User: The target is an HPr domain-containing protein from Collinsella, possibly just one domain of it: MLAACRAMGRGRAVELRRCRVVITFSHTITTPQGLHARPVVVICRAVLDHLSSVSVQLGERGASGSDMVGLMGLDGRGGDTLTFTIDGPDEHEVATEIRAICTQML

The starting design is a 63-residue minibinder: SEYVERLEALIESAEERGYLDSDDRQILDFFKENIEKNEDNKELSEELFKFAERFIEELEANQ

Predicted complex (target, then binder):
Amino acid sequence: MLAACRAMGRGRAVELRRCRVVITFSHTITTPQGLHARPVVVICRAVLDHLSSVSVQLGERGASGSDMVGLMGLDGRGGDTLTFTIDGPDEHEVATEIRAICTQML
Amino acid sequence: SEYVERLEALIESAEERGYLDSDDRQILDFFKENIEKNEDNKELSEELFKFAERFIEELEANQ
Repeated sequence: MLAACRAMGRGRAVELRRCRVVITFSHTITTPQGLHARPVVVICRAVLDHLSSVSVQLGERGASGSDMVGLMGLDGRGGDTLTFTIDGPDEHEVATEIRAICTQML
Repeated sequence: SEYVERLEALIESAEERGYLDSDDRQILDFFKENIEKNEDNKELSEELFKFAERFIEELEANQ
């Protein structure tokens, strides 16, 4: 959305983009059901309701947080560690929601 | 698409039998929305439907 405009806007808009950092955190799954349909849908809804991009990694496998089939395909099980990378204008809000989802359902 | 109609029927049946709370209904509606968005992709629609069907089956099993 604003990325192309900021790229054209020379140094001042570009400087604002350089100040943005991504949020990365990990969660180790503690539930026997693992990363099943319920937590996947709740994560996907949270991501789609916000502006930030979310990437989810399990070892070498990854999926977009907005990709329901991809998230199910990670096959996260108890003991597996998920790593979330969140990048966008509302990344702190999204990270807070995803952490809560992980604590409550994973 | 046929998967949307089939999922709607499953949701209605589960709701009538009383094991579908409001959170579970929202989850199933989200599956339905995703199938609707991807109706041109039959493989994806089928995969989404199978996940939703399994979710309903698990709700039934946990009653």

How does it sit?

Reply: Every structure and outcome here is a computed prediction, not a measurement. The binder lays its second and third helices against a helical, largely hydrophobic patch. From helix 2, I27, F30 and F31 surround target V41, while D24 forms a salt bridge with target R38. From helix 3, L44, E47, L48 and F51 gather around target V69, and F55 meets target A37 and R38. This design is the first baseline.

User: With N34K/L44K/L48Q, is predicted binding tightened or loosened?

Reply: Loosened, by the look of it. Binder N34 only grazes target M68, but both leucines cover target V69, and the binder's L48 also reaches M68. The mutant has no reliable pose. Polar replacements probably suit this greasy surface poorly, though no single edit can be blamed.

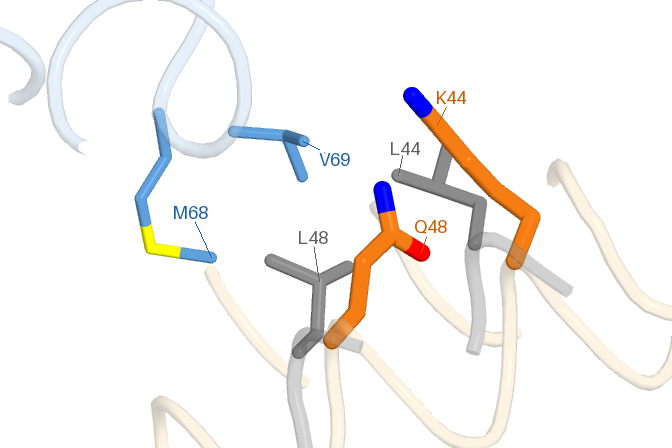
Binder edits L48Q and L44K by target M68 and V69, with old side chains gray, new ones orange and target residues blue. Each close-up shows one of several predicted models, with close polar atoms joined by dashes; some don't hold up in repeat predictions, and the text doesn't count them.

User: Is binding enhanced by F30M?

Reply: No, it is predicted to diminish. Binder F30 spans target V41, C44, R45, L48 and M68, and with methionine the placement becomes uncertain. A flexible chain probably cannot replace that broad, rigid ring.

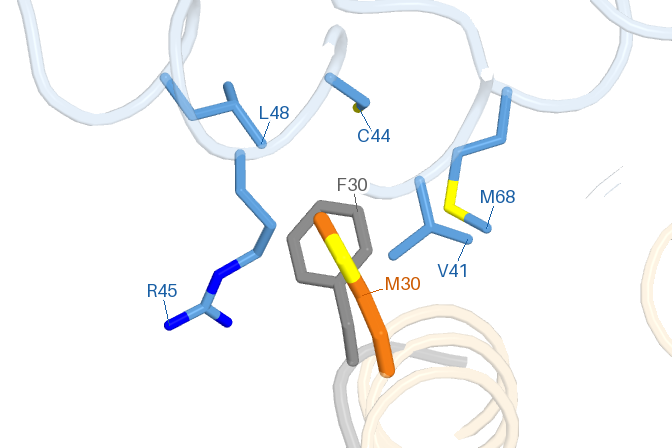
F30M beside target V41, C44, R45, L48 and M68.

User: Is the F51V mutant a weaker or stronger partner?

Reply: Apparently neither, in the predictions. Binder F51 rests on target V69 and M72. The valine mutant has no trustworthy pose, so contacts cannot explain the tie, and the baseline stays.

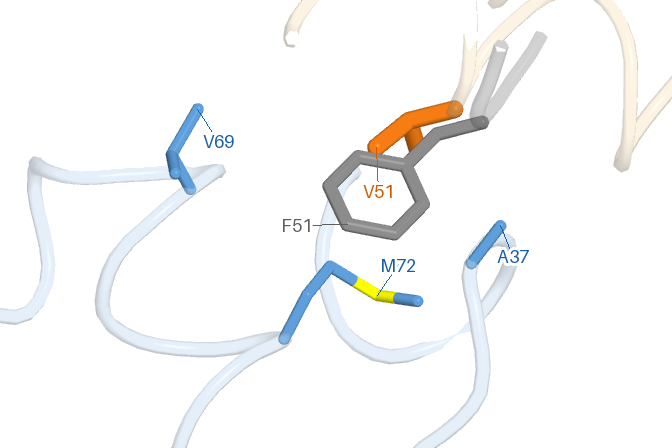
F51V with target A37, V69 and M72.

User: Does N34M/R54Q give better affinity than the baseline has?

Reply: Yes, far better predicted affinity. Where N34 hardly reaches target M68, M34 nestles against both it and target L48, plausibly extending the hydrophobic seal. Binder position 54 makes no lasting contact before or after, though its share cannot be separated. Both edits enter the baseline.

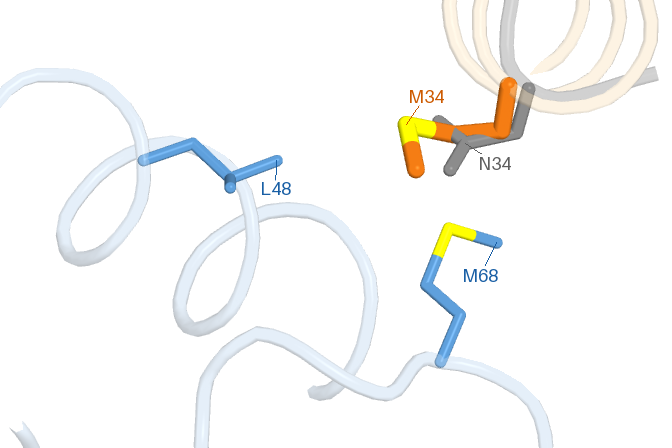
N34M beside target L48 and M68.

User: Does F30L/E47D/L48I bring about stronger binding?

Reply: No, modelled binding weakens sharply, and no dependable pose emerges. The edits remove the binder's broad F30 ring, shorten E47 beside target V69 and reshape L48 against target M68 and V69. Even conservative swaps may spoil a close fit when combined.

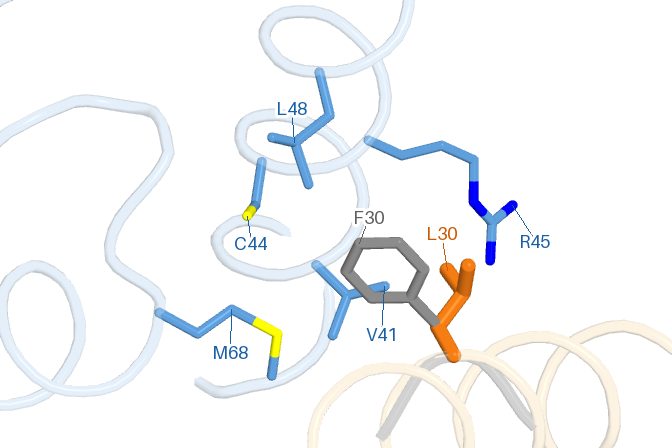
F30L, with the mutant laid onto the earlier design's pose, near target V41, C44, R45, L48 and M68.

User: With F30Y/L44E/F51T, is binding tightened or loosened?

Reply: Greatly loosened, the predictions suggest. Binder F30 gains a hydroxyl at its site by target V41, while L44 and F51, both on target V69, turn polar. The pose is unresolved, perhaps because burying these groups costs them their hydrogen bonds to water.

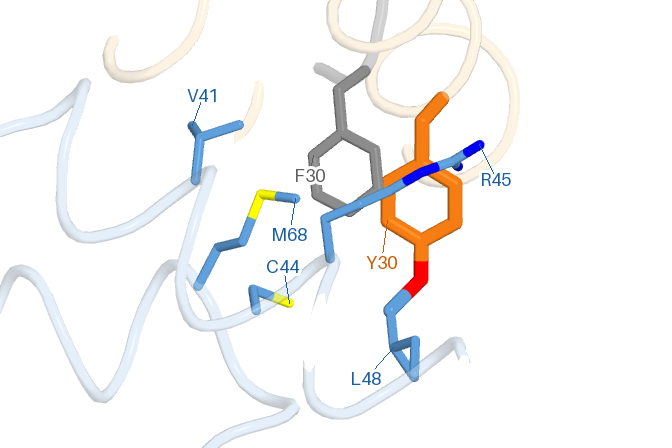
F30Y among target V41, C44, R45, L48 and M68.

User: Is binding enhanced by F31D?

Reply: No, it is expected to fall steeply. Binder F31, in helix 2, lies against target A37, V41 and M68, and aspartate leaves no clear docking. It likely both opens a gap and puts a charge among nonpolar neighbours.

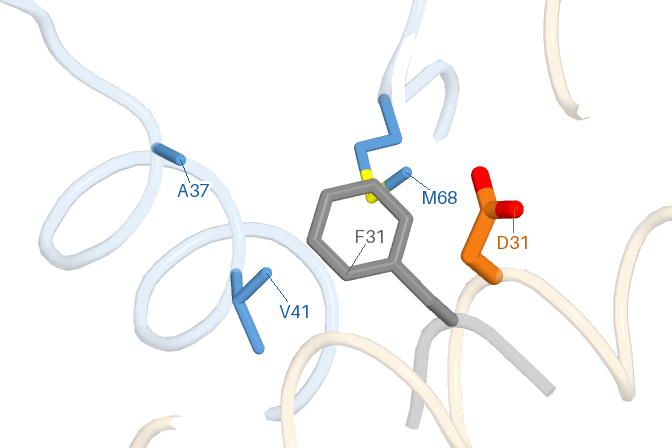
F31D facing target A37, V41 and M68.

User: Is the M34L/E47L/L48P mutant a weaker or stronger partner?

Reply: Weaker, as modelled. Binder L34 trades target L48 for V69 while keeping M68, and binder positions 47 and 48 move from the V69 area to target M72. Binder F31 gains target M72 and F51 gains target H36 and A37, but F30 loses target V41, and L44 and F51 lose target V69. Proline may distort helix 3, contributing to this shifted fit.

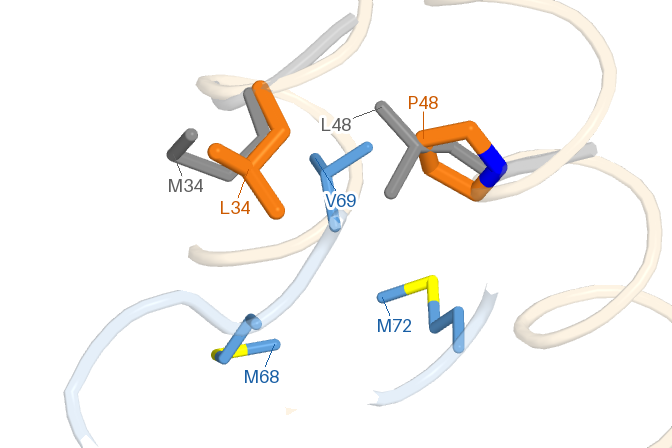
M34L and L48P, with the old binder laid onto the new pose, near target M68, V69 and M72.

User: Does F51Y give better affinity than the baseline has?

Reply: Yes, better computed affinity, so Y51 is carried forward. The ring stays on target M72, although it no longer holds target V69 steadily. No hydrogen bond appears for the hydroxyl, so the contacts leave the gain unexplained.

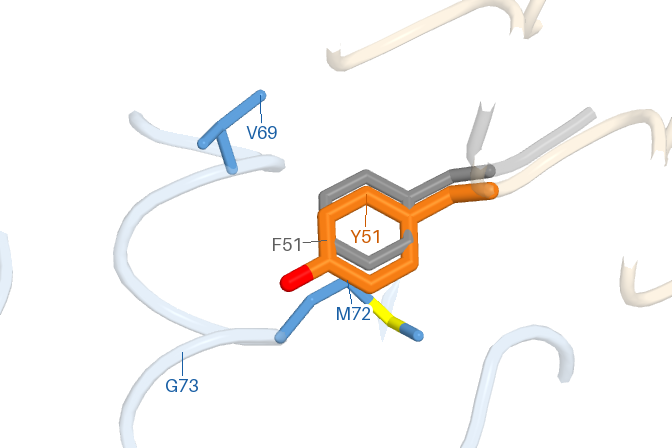
F51Y beside target V69, M72 and G73.

User: Does S45Q bring about stronger binding?

Reply: No, predicted binding about matches the baseline. Neither serine nor glutamine at this spot in the binder's third helix engages the target, which probably explains the indifference. S45 stays.

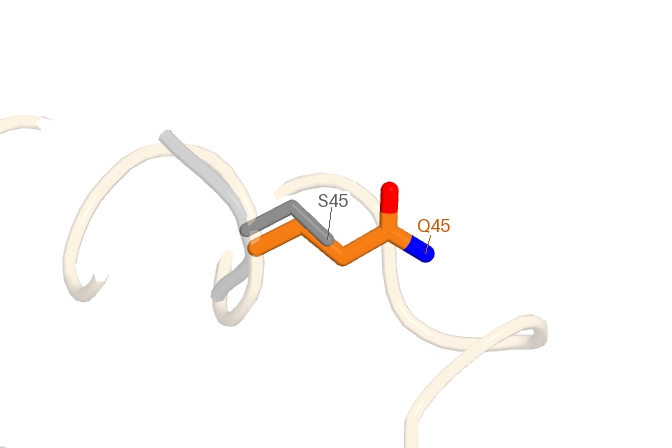
S45Q, with no target residue close enough to be drawn.

User: With F30M/Y51H/F55M, is binding tightened or loosened?

Reply: Much loosened, by the look of the predictions, with no settled pose. In the baseline, F30 covers the patch around target V41, Y51 meets target M72, and F55 meets target A37 and R38. F30M is unfavorable alone in the starting design, so it probably contributes here.

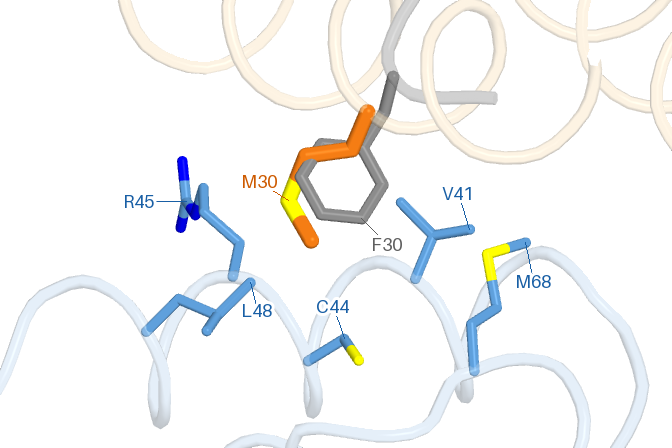
F30M against target V41, C44, R45, L48 and M68.

User: Is binding enhanced by I27K?

Reply: No, it drops heavily in the predictions. Binder I27 leans on target V41, and the lysine mutant cannot be placed with confidence. A long, positive side chain likely suits neither that valine nor the nearby target R38.

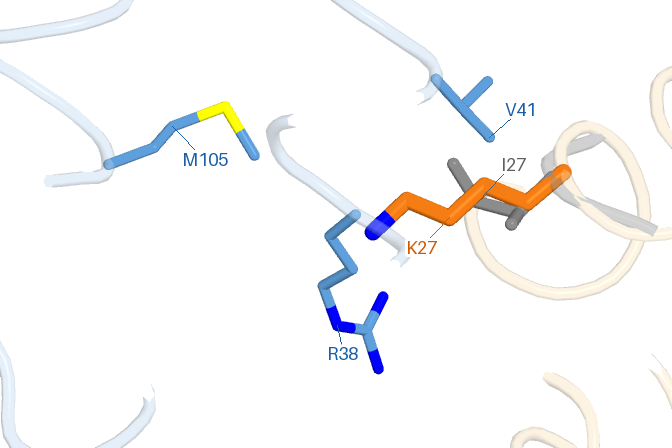
I27K, with the mutant laid onto the earlier design's pose, near target R38, V41 and M105.

User: Is the I27F/F55W mutant a weaker or stronger partner?

Reply: Far weaker, it appears from the modelling. Both binder side chains grow, one at target V41 and the other at target A37 and R38, and the docking becomes doubtful. Crowding is a plausible cause, from either edit or both.

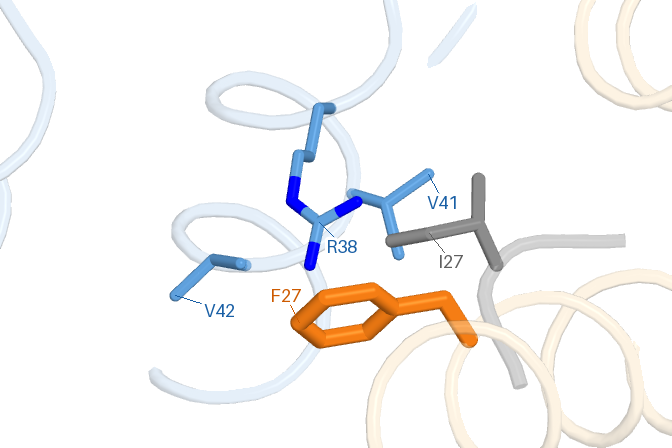
I27F near target R38, V41 and V42.

User: Does F31W/E47Q/F55L give better affinity than the baseline has?

Reply: No, much poorer predicted affinity. Binder W31 keeps target V41 and M68 but loses A37, Q47 still touches target V69, and L55 keeps target A37 but loses R38. The larger ring at 31 may fit badly, but these modest changes do not fully explain the drop.

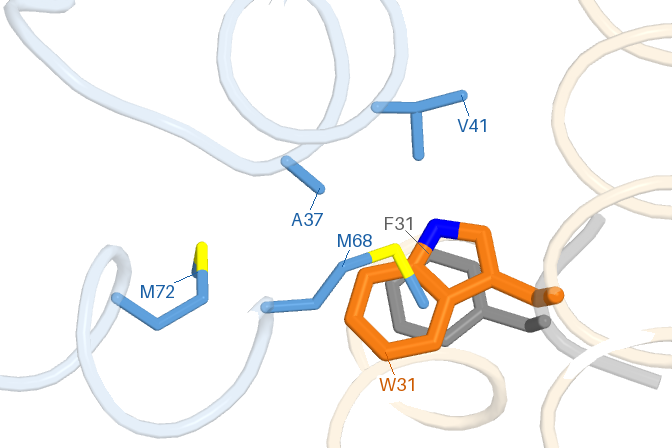
F31W with target A37, V41, M68 and M72.

User: Does E16S/I27T/F55H bring about stronger binding?

Reply: Yes, stronger binding is predicted, and all three edits join the baseline. Binder T27 keeps target V41 and adds A37, while H55 keeps target A37 and releases R38. That arginine now also forms salt bridges with binder D21 and D23, perhaps because smaller neighbours give it room. Position 16, in the binder's first helix, stays out of contact. No edit can be credited alone.

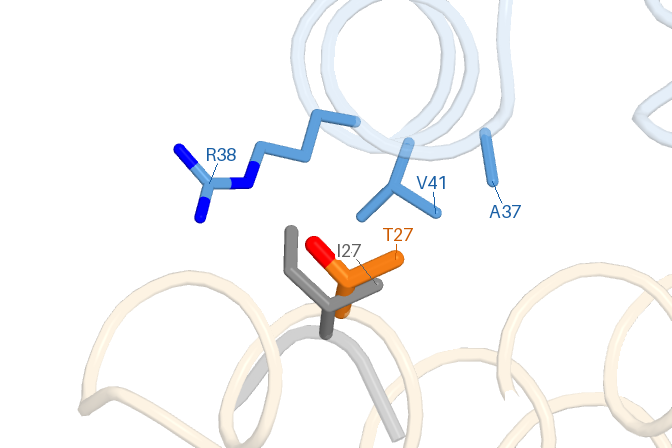
I27T beside target A37, R38 and V41.

User: With Y51A, is binding tightened or loosened?

Reply: Severely loosened, as computed. In this baseline, Y51 touches both target V69 and M72. Alanine keeps only M72, and binder L44 also slips off V69. Since valine roughly ties with phenylalanine in the starting design, a ring may not be essential, but a lone methyl seems too little.

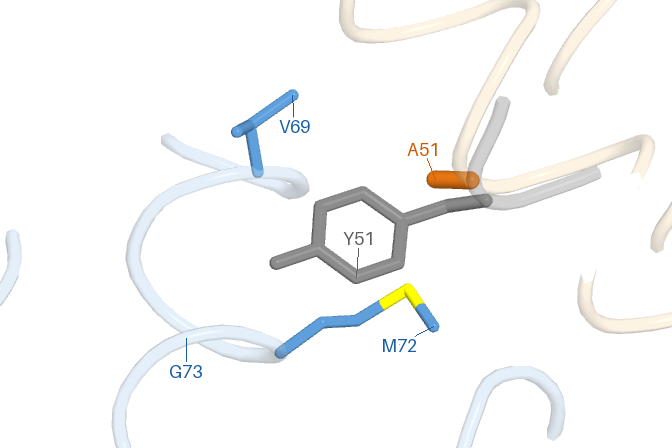
Y51A near target V69, M72 and G73.

User: Which design comes out best overall?

Reply: The one carrying E16S/I27T/N34M/F51Y/R54Q/F55H, which is predicted to bind far better than the start and has a confidently modelled interface: SEYVERLEALIESAESRGYLDSDDRQTLDFFKEMIEKNEDNKELSEELFKYAEQHIEELEANQ

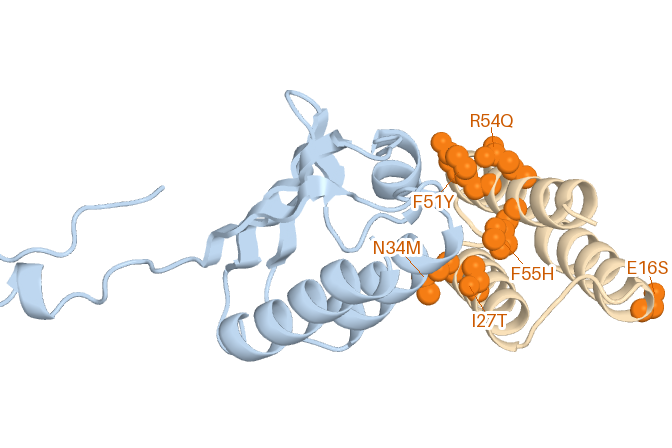
The whole final complex, with the target pale blue, the binder pale orange and side chains that differ from the start as orange spheres.

User: So what does this target want from a binder?

Reply: The predictions favor a hydrophobic face with an acidic edge. On the binder, F30 and F31 cover the area around target V41 and M68, with M34 extending it. Binder L44, E47 and L48 enclose target V69, and tyrosine is the preferred side chain tried at 51, by target M72. Compact T27 and H55, introduced together, sit at target A37, while binder D21, D23 and D24 pair with target R38.

The predictions disfavor methionine at binder position 30, aspartate at 31, lysine at 27 and alanine at 51. On the less certain evidence of combined edits, they also discourage extra bulk at 27, 31 and 55, polar replacements for the helix 3 leucines, and proline in that helix.